Student: The target is the archaeal 50S ribosomal protein L7Ae: MSAAHVRFETPADLNDQTYEMIKLVRESGRIKKGSNEVTKSAERGQAKMVIMAEDVNPPELLAHIPLICEEKGIPYAYVTSQQYLAAESGLPDGSRTASIAIIEVGSSANEAFAEIVANVEKLKA

The starting binder is this nanobody: DVQLVESGGGLVQAGGSLRLSCAASGFTVSDYNMYWGRQAPGKGREWVSGIYIVGDITAYASSVKGRFTISRDNAKNTLYLQMNNLKPEDTALYYCVKRTVIRDSGGLPFEVYNYWGQGTQVTVSS

Co-folded model of the target and the binder:
């Protein structure tokens, strides 16, 4: 069993595609960062996707998020590193974030977003 | 009781079209993420297409993208899969699936469970 918040294993190519999708969302969409903002936006039904870092310690900090997402019907994905997640999300150098929520996908990210949804749903099936 | 009843399968020539239906009862289809899966003879189950309550997002496996369209009719409580330009490799038993969260005795989310229909057979001849 993986860490408590990780519900499926993410292949390396899907991990890389997820980082690229986040870059595209930054161009024309909207992202909320941090576990409190992610939890709020998921519970309120505002999040279109939630992305969590696998290297969170302790993993119990995020263990509730996948279940909220499942209840609200929100796709969720994983990336390996809090540092890379922060960097791709536009946080200052040296920052870390445990999770982000995509609130608005944006026109430049639509195809990449749909591909990530398809790939994570295959892993969850 | 949750029930999912697939129909619309059959024998069709390559290049043809079929529309699969999944009549749902015991729940409202628009309240849940749902998907179509398929199982070809001697192979494991494969996710084909999903429709999600958040933003009415649809997604497709690469093997069917551009040929298949998932939709739902909330008035009829029915999920559809329109299959165009069918190929012999699309031959499979097709299932609709309701993804749900089950709760423990304290009312807290406990686990994810998939409800499966019995399936409808699609056979594509060359």
């Amino acid at each position: 069993m993986s860490a408590a918040h990780v519900r499926f294993e993410t292949p390396a190519d899907l991990n890389d595609q997820t980082y690229e999708m986040i870059k595209l969302v930054r161009e024309s969409g909207r992202i909320k960062k941090g576990s409190n903002e992610v939890t709020k936006s998921a519970e309120r039904g505002q999040a279109k996707m939630v992305i969590m870092a696998e290297d969170v310690n302790p993993p119990e900090l995020l263990a509730h998020i996948p279940l909220i997402c499942e209840e609200k019907g929100i796709p969720y994905a994983y990336v390996t590193s809090q540092q890379y997640l922060a960097a791709e999300s536009g946080l200052p150098d040296g920052s870390r974030t445990a999770s982000i929520a995509i609130i608005e996908v944006g026109s430049s990210a639509n195809e990449a977003f749909a591909e990530i949804v398809a790939n994570v749903e295959k892993l969850k099936a | 009781d949750v029930q999912l009843v697939e129909s619309g399968g059959g024998l069709v020539q390559a290049g043809g079209s079929l529309r699969l239906s999944c009549a749902a009862s015991g729940f409202t289809v628009s309240d849940y993420n749902m998907y179509w899966g398929r199982q070809a003879p001697g192979k494991g189950r494969e996710w084909v297409s999903g429709i999600y309550i958040v933003g009415d997002i649809t997604a497709y496996a690469s093997s069917v993208k551009g040929r298949f369209t998932i939709s739902r009719d909330n008035a009829k409580n029915t999920l559809y899969l329109q299959m165009n330009n069918l190929k012999p490799e699309d031959t499979a038993l097709y299932y609709c699936v309701k993804r749900t969260v089950i709760r423990d005795s304290g009312g807290l989310p406990f686990e994810v469970y998939n409800y499966w229909g019995q399936g409808t057979q699609v056979t594509v001849s060359s």

How does it sit?

Tutor: All structures and outcomes here are computed, not measured. Numbering is sequential along each chain, with no antibody scheme.

The binder's CDR2 and framework Trp47 lie against the target's C-terminal helix, around Val117, Ala118 and Glu121. CDR2 also reaches target Lys48 and the loop at Gly73, while CDR1 meets target Gly73 and Ala125. CDR3 covers another helix, where binder Arg99 and Arg103 form salt bridges with target Glu70 and Glu71, respectively. Each candidate is compared with its parent, the best design so far.

Student: Binder Arg99 also rests against target Lys124, despite their like charges, and hydrogen-bonds to its backbone. What does p.Arg99Lys do?

Tutor: Predicted binding is greatly reduced, and no reliable pose emerges. Lysine keeps the charge, so arginine's reach and branched hydrogen-bonding group probably matter.

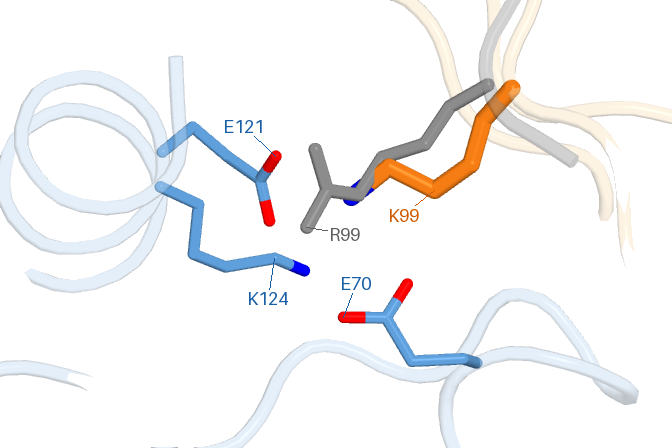
p.Arg99Lys overlaid on the parent's pose, with the old side chain gray, the new one orange, and target Glu70, Glu121 and Lys124 blue. Each close-up shows one of several predicted models, with close polar atoms joined by dashes; the description keeps to bonds found in a majority of the models.

Student: And p.Asn33Ser/p.Val54Asp/p.Arg99Asp? Besides Arg99, this changes binder Asn33, which hydrogen-bonds to the target's Gly73 backbone, and Val54, which touches target Lys48 and Ile74.

Tutor: This candidate is expected to be a weaker binder. Its placement is uncertain. Asp99 might repel target Glu70, but the mutations' effects cannot be separated.

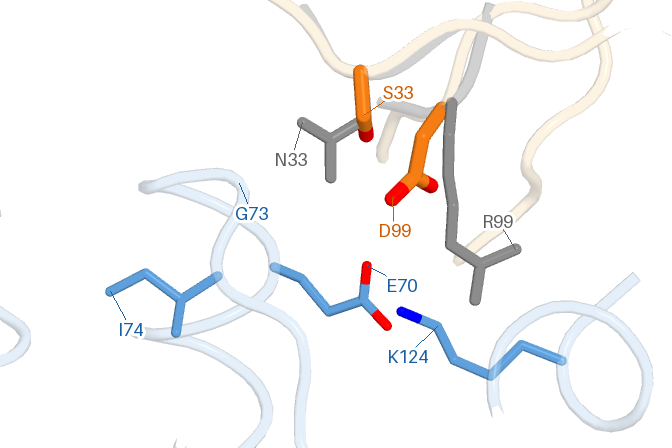
p.Arg99Asp/p.Asn33Ser overlaid on the parent's pose near target Glu70, Gly73 and Lys124.

Student: What about p.Tyr52Phe/p.Val54Gln/p.Leu108Val? Binder Tyr52 lies on target Val117 and Glu121, Val54 on target Lys48 and Ile74, and Leu108 has no lasting contact.

Tutor: It is predicted to bind far better and becomes the parent. Phe52 adds target Pro75, and Gln54 hydrogen-bonds to target Lys48 and the Ala47 backbone, although binder Arg99 loses its backbone bond. Val108 stays free. Glutamine plausibly suits that polar edge and phenylalanine the nonpolar patch, but neither is isolated.

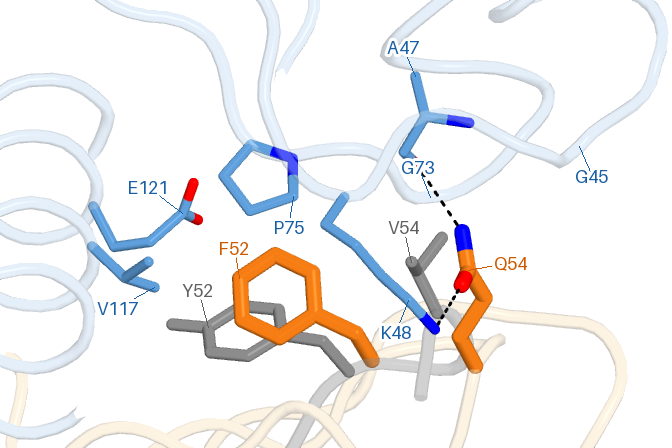
p.Val54Gln/p.Tyr52Phe beside target Ala47, Lys48, Pro75 and Val117.

Student: Binder Phe52 now touches target Pro75, Val117 and Glu121. How does p.Phe52Trp fare?

Tutor: It is expected to hurt badly. Tryptophan touches the same residues, so the contacts don't explain the loss; its larger ring may fit poorly.

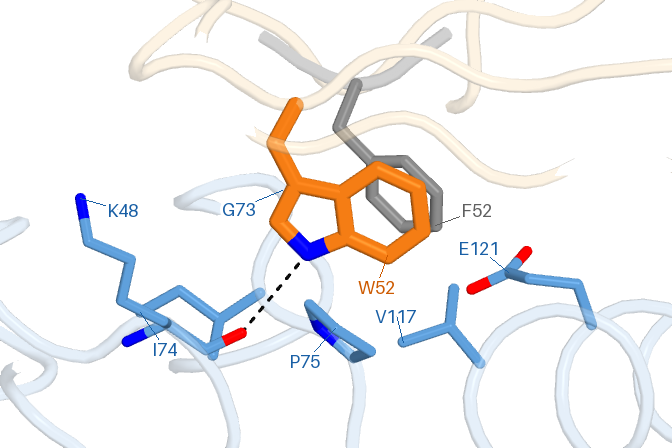
p.Phe52Trp among target Pro75, Val117 and Glu121.

Student: Binder Pro109 only grazes target Leu67 and Glu71. What happens with p.Pro109Arg?

Tutor: Predicted binding is greatly improved, and the mutation is kept. Arg109 itself has no stable target contact. Binder Arg103 gains target Leu67, Val108 gains target Ala63, and Arg99 recovers its backbone bond, while binder Val101 and Val112 lose some packing. Removing proline may let CDR3 settle differently.

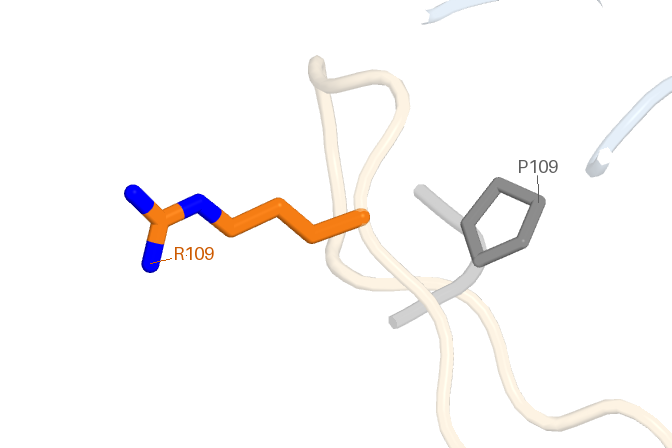
p.Pro109Arg, with the old binder overlaid on the new pose and no target residue close enough to draw.

Student: And p.Tyr35Val, where the binder's tyrosine leans on target Ala125?

Tutor: It is predicted to bind worse. Valine makes no steady contact, probably being too short, and binder Arg99 again loses its backbone bond.

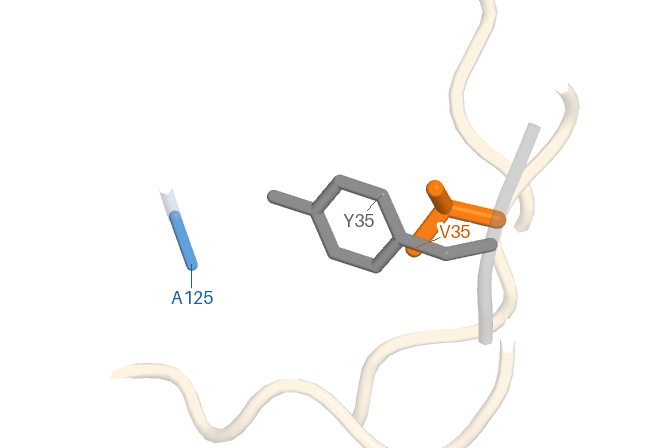
p.Tyr35Val near target Ala125.

Student: Consider p.Ala59Met/p.Arg99Leu/p.Val108Thr. Binder Ala59 touches target Val117 and Ala118, Arg99 links target Glu70 and Lys124, and Val108 meets target Ala63 and His64.

Tutor: That is expected to be a much weaker binder, with no dependable pose. Leucine cannot form arginine's salt bridge, a plausible cause, though the other mutations may contribute.

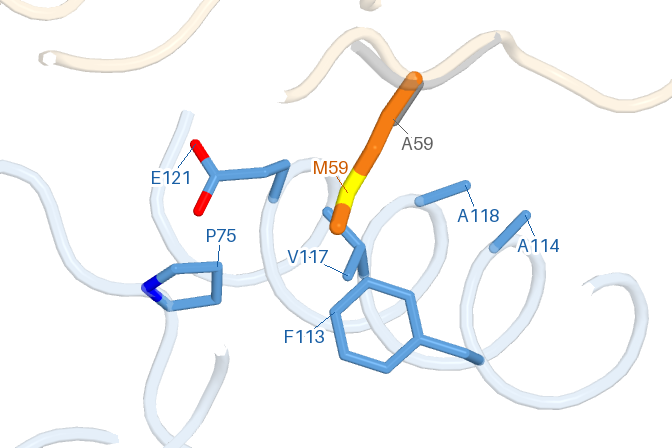
p.Ala59Met overlaid on the parent's pose near target Val117, Ala118 and Glu121.

Student: Binder Ile53 sits against target Gly73. What about p.Ile53Val?

Tutor: Predicted binding is essentially unchanged, so the parent stays. Valine keeps that contact, suggesting the extra carbon adds little, although binder Tyr35 leaves target Ala125.

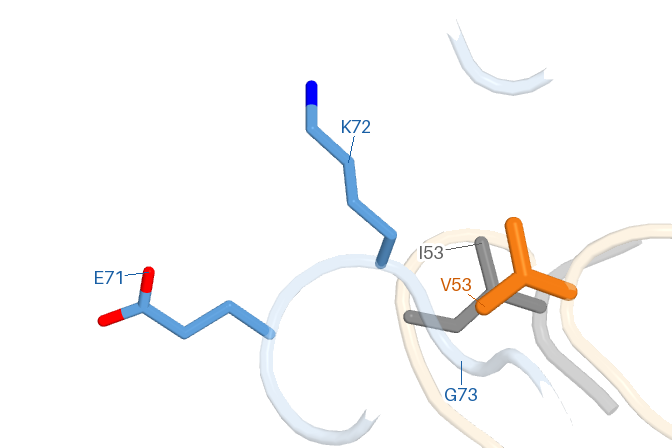
p.Ile53Val beside target Glu71, Lys72 and Gly73.

Student: And p.Tyr35Leu/p.Phe52Trp/p.Arg103Tyr? Binder Tyr35 meets target Ala125, Phe52 the target's Pro75 patch, and Arg103 target Leu67 and Glu71.

Tutor: It is predicted to bind far worse. Leu35 just brushes target Glu121, Trp52 adds target Gly73, and Tyr103 trades the salt bridge for a hydrogen bond. Binder Arg99 gains a salt bridge to target Glu121, while binder Lys65 loses one to target Glu115. Tryptophan is unfavorable alone, so it probably contributes.

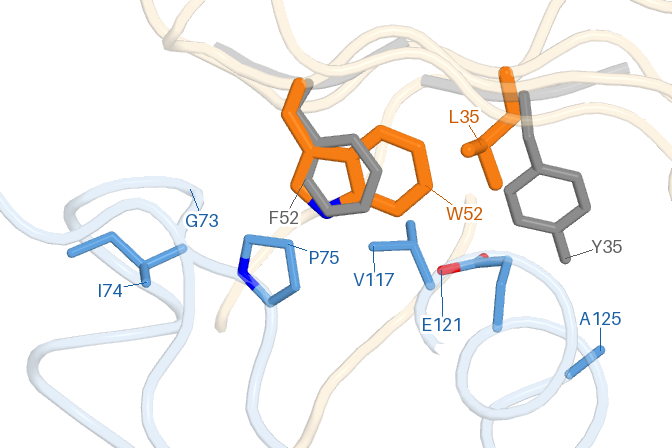
p.Phe52Trp/p.Tyr35Leu near target Pro75, Glu121 and Ala125.

Student: What does p.Val108Leu do, where the binder's valine touches target Ala63 and His64?

Tutor: It is expected to make little difference, and valine stays. Leucine has the same partners, so its added bulk apparently buys nothing.

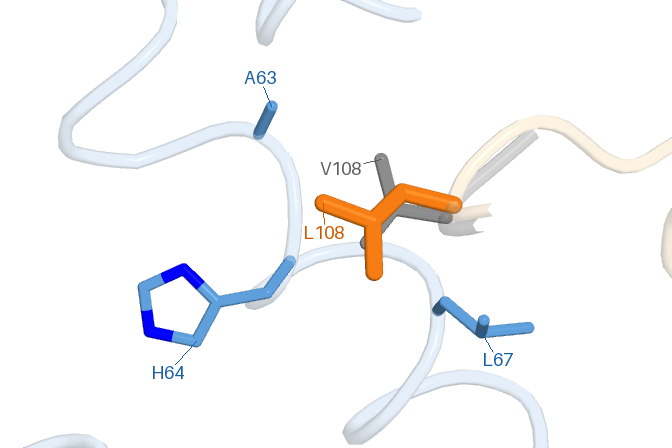
p.Val108Leu beside target Ala63, His64 and Leu67.

Student: How about p.Phe52Tyr/p.Gln54Val/p.Asp104Leu? Binder Phe52 covers the target's Pro75 patch, Gln54 bonds to target Ala47 and Lys48, and binder Asp104 has no regular partner.

Tutor: Predicted binding is reduced. Tyr52 adds a hydrogen bond to target Glu121, but Val54 offers only packing, and binder Asp56 loses its salt bridge to target Lys48. Leu104 remains free. Losing the polar contacts around that lysine is a likely cause.

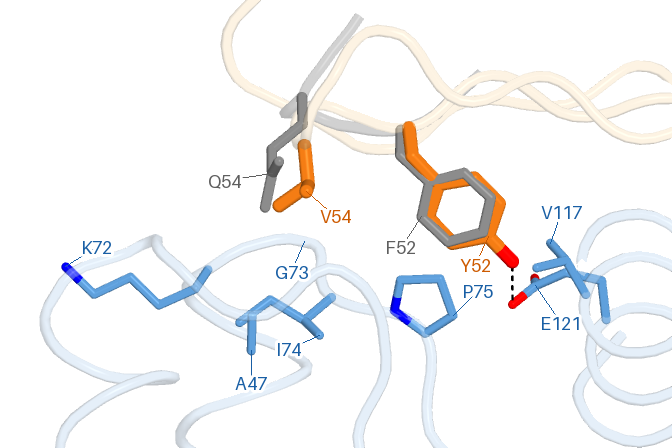
p.Phe52Tyr/p.Gln54Val near target Ala47, Ile74, Pro75 and Glu121.

Student: And p.Tyr35Phe/p.Phe52Leu/p.Arg99Gln, at the binder's contacts with target Ala125, Pro75 and Glu70, respectively?

Tutor: Together they are expected to hurt greatly, and the pose is unresolved. This fits the other Arg99 replacements, without singling out that mutation.

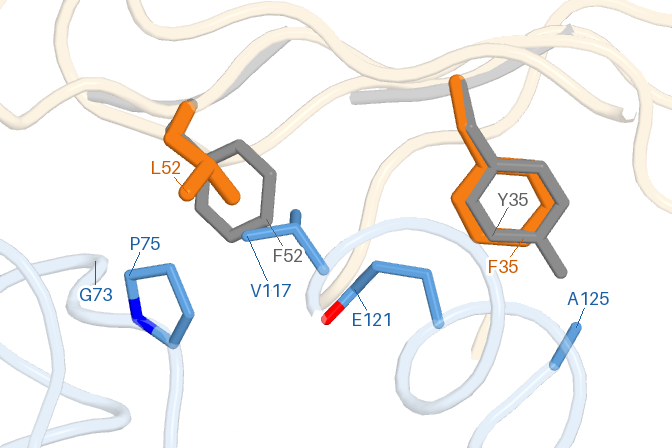
p.Phe52Leu/p.Tyr35Phe overlaid on the parent's pose near target Pro75, Val117 and Ala125.

Student: Consider p.Ile57Leu/p.Ala59Phe/p.Val108Phe. Binder Ile57 touches target Lys48 and Pro75, Ala59 target Val117 and Ala118, and Val108 target Ala63 and His64.

Tutor: This is expected to be a stronger binder and becomes the parent. Leu57 lies on target Pro75 and Phe113, Phe59 adds target Glu121, and Phe108 adds target Leu67. Binder Tyr35 and Trp47 exchange some packing for hydrogen bonds to target Glu121, Trp47 through the backbone. The new rings probably cover the helices more fully, though the credit belongs to the set.

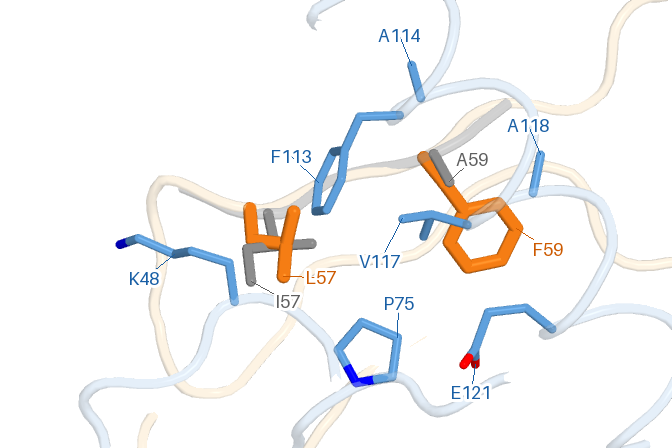
p.Ala59Phe/p.Ile57Leu beside target Pro75, Phe113, Val117 and Ala118.

Student: What about p.Tyr35Ser/p.Asp56Asn/p.Phe108Leu? Binder Tyr35 bonds to target Glu121, Asp56 pairs with target Lys48, and Phe108 spans target Ala63, His64 and Leu67.

Tutor: Predicted binding is sharply reduced. Ser35 and Asn56 hold no steady contacts, Leu108 misses target Leu67, and binder Ile53 loses its packing. Gains at binder Asn33 and Trp47 apparently cannot offset these combined losses.

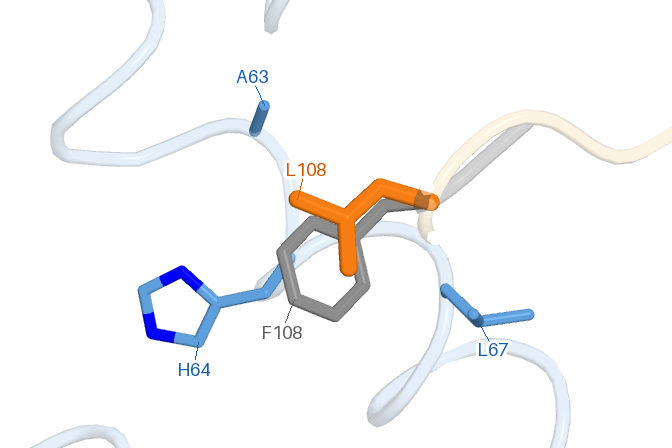
p.Phe108Leu near target Ala63, His64 and Leu67.

Student: And p.Phe52Arg, replacing the binder's ring on target Pro75, Val117 and Glu121?

Tutor: It is predicted to bind much worse, with no trustworthy pose. Despite the nearby glutamate, a charged side chain probably suits this largely nonpolar patch poorly.

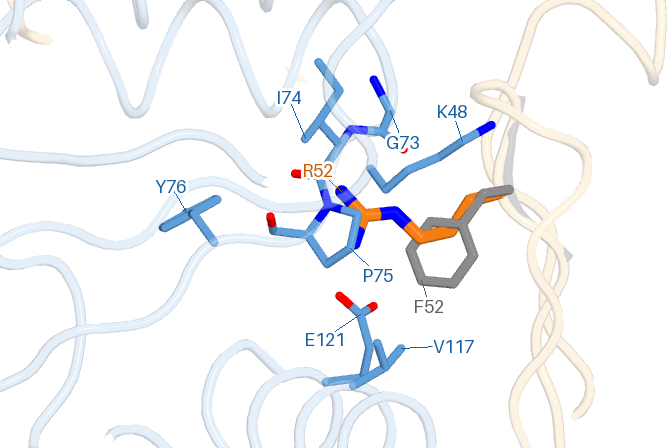
p.Phe52Arg overlaid on the parent's pose near target Pro75, Val117 and Glu121.

Student: How does p.Tyr35Pro/p.Phe52Leu/p.Ile53Tyr fare? Binder Tyr35 bonds to target Glu121, Phe52 covers that same patch, and Ile53 touches target Lys72 and Gly73.

Tutor: It is expected to be a far weaker binder. Tyr53 gains a hydrogen bond to the target's Lys72 backbone, but Pro35 loses contact, Leu52 keeps only target Pro75, and binder Asp56 loses its salt bridge. Leucine may underfill the patch, and proline may distort the binder's backbone.

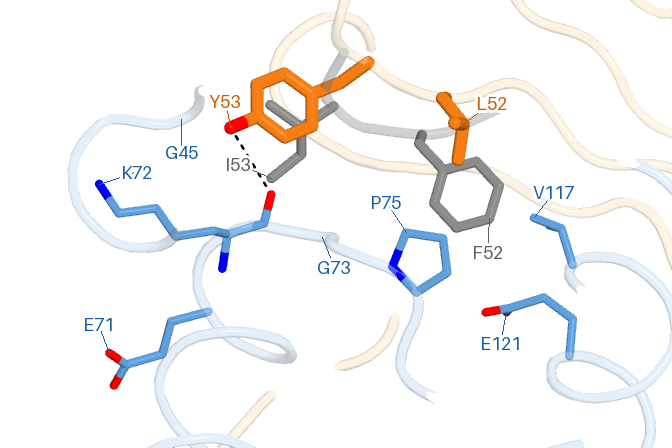
p.Ile53Tyr/p.Phe52Leu beside target Lys72, Gly73 and Pro75.

Student: And p.Phe52Gly/p.Leu57Ile/p.Phe110His? Binder Phe52 and Leu57 share target Pro75, while Phe110 rests on target Arg7, Pro66, Leu67 and Glu70.

Tutor: Predicted binding is greatly reduced, and no clear pose emerges. Glycine removes a ring and histidine makes another more polar, so lost hydrophobic packing is a reasonable guess.

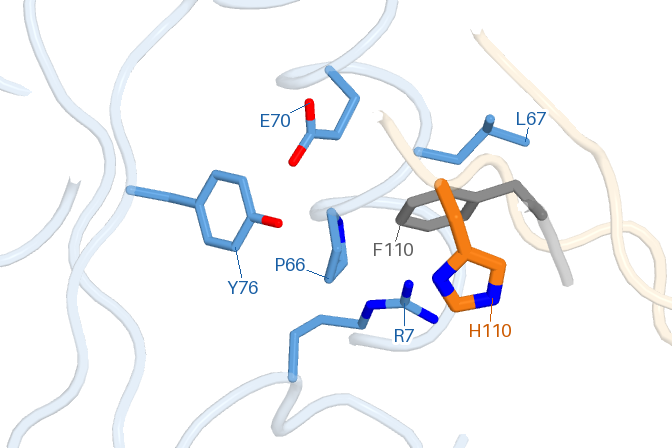
p.Phe110His overlaid on the parent's pose near target Arg7, Pro66, Leu67 and Glu70.

Student: Which design comes out best overall?

Tutor: The one carrying p.Tyr52Phe/p.Val54Gln/p.Ile57Leu/p.Ala59Phe/p.Leu108Phe/p.Pro109Arg, which is predicted to bind far better than the start, with a confidently modelled interface: DVQLVESGGGLVQAGGSLRLSCAASGFTVSDYNMYWGRQAPGKGREWVSGIFIQGDLTFYASSVKGRFTISRDNAKNTLYLQMNNLKPEDTALYYCVKRTVIRDSGGFRFEVYNYWGQGTQVTVSS

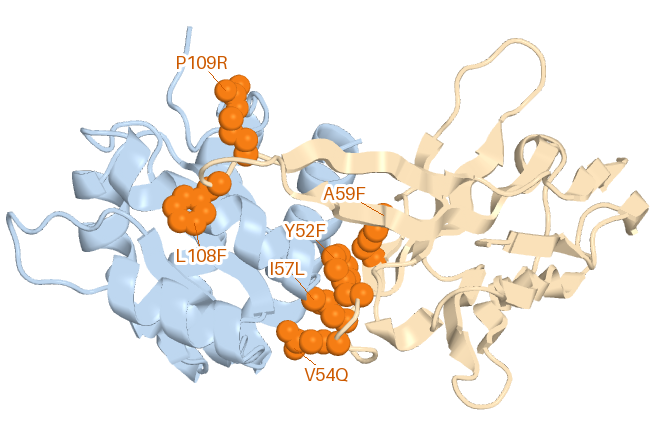
The final complex, with the target pale blue, the binder pale orange, and side chains that differ from the start as orange spheres.

Student: So what does this target want from a binder?

Tutor: The predictions favor hydrophobic cover bordered by specific polar contacts. Binder position 52 prefers phenylalanine against target Pro75 and Val117, and position 99 arginine against target Glu70. Tyrosine suits binder position 35, within reach of the target's C-terminal helix, and arginine is strongly favored over proline at 109, probably through loop shape.

With support only from combined mutations, they also favor binder Gln54 and Asp56 around target Lys48, Arg103 opposite target Glu71, and binder Leu57, Phe59, Phe108 and Phe110 over the helices. Binder position 53 accepts isoleucine or valine.

They argue against tryptophan or arginine at 52, small side chains at 35, and replacing Arg99, even with lysine.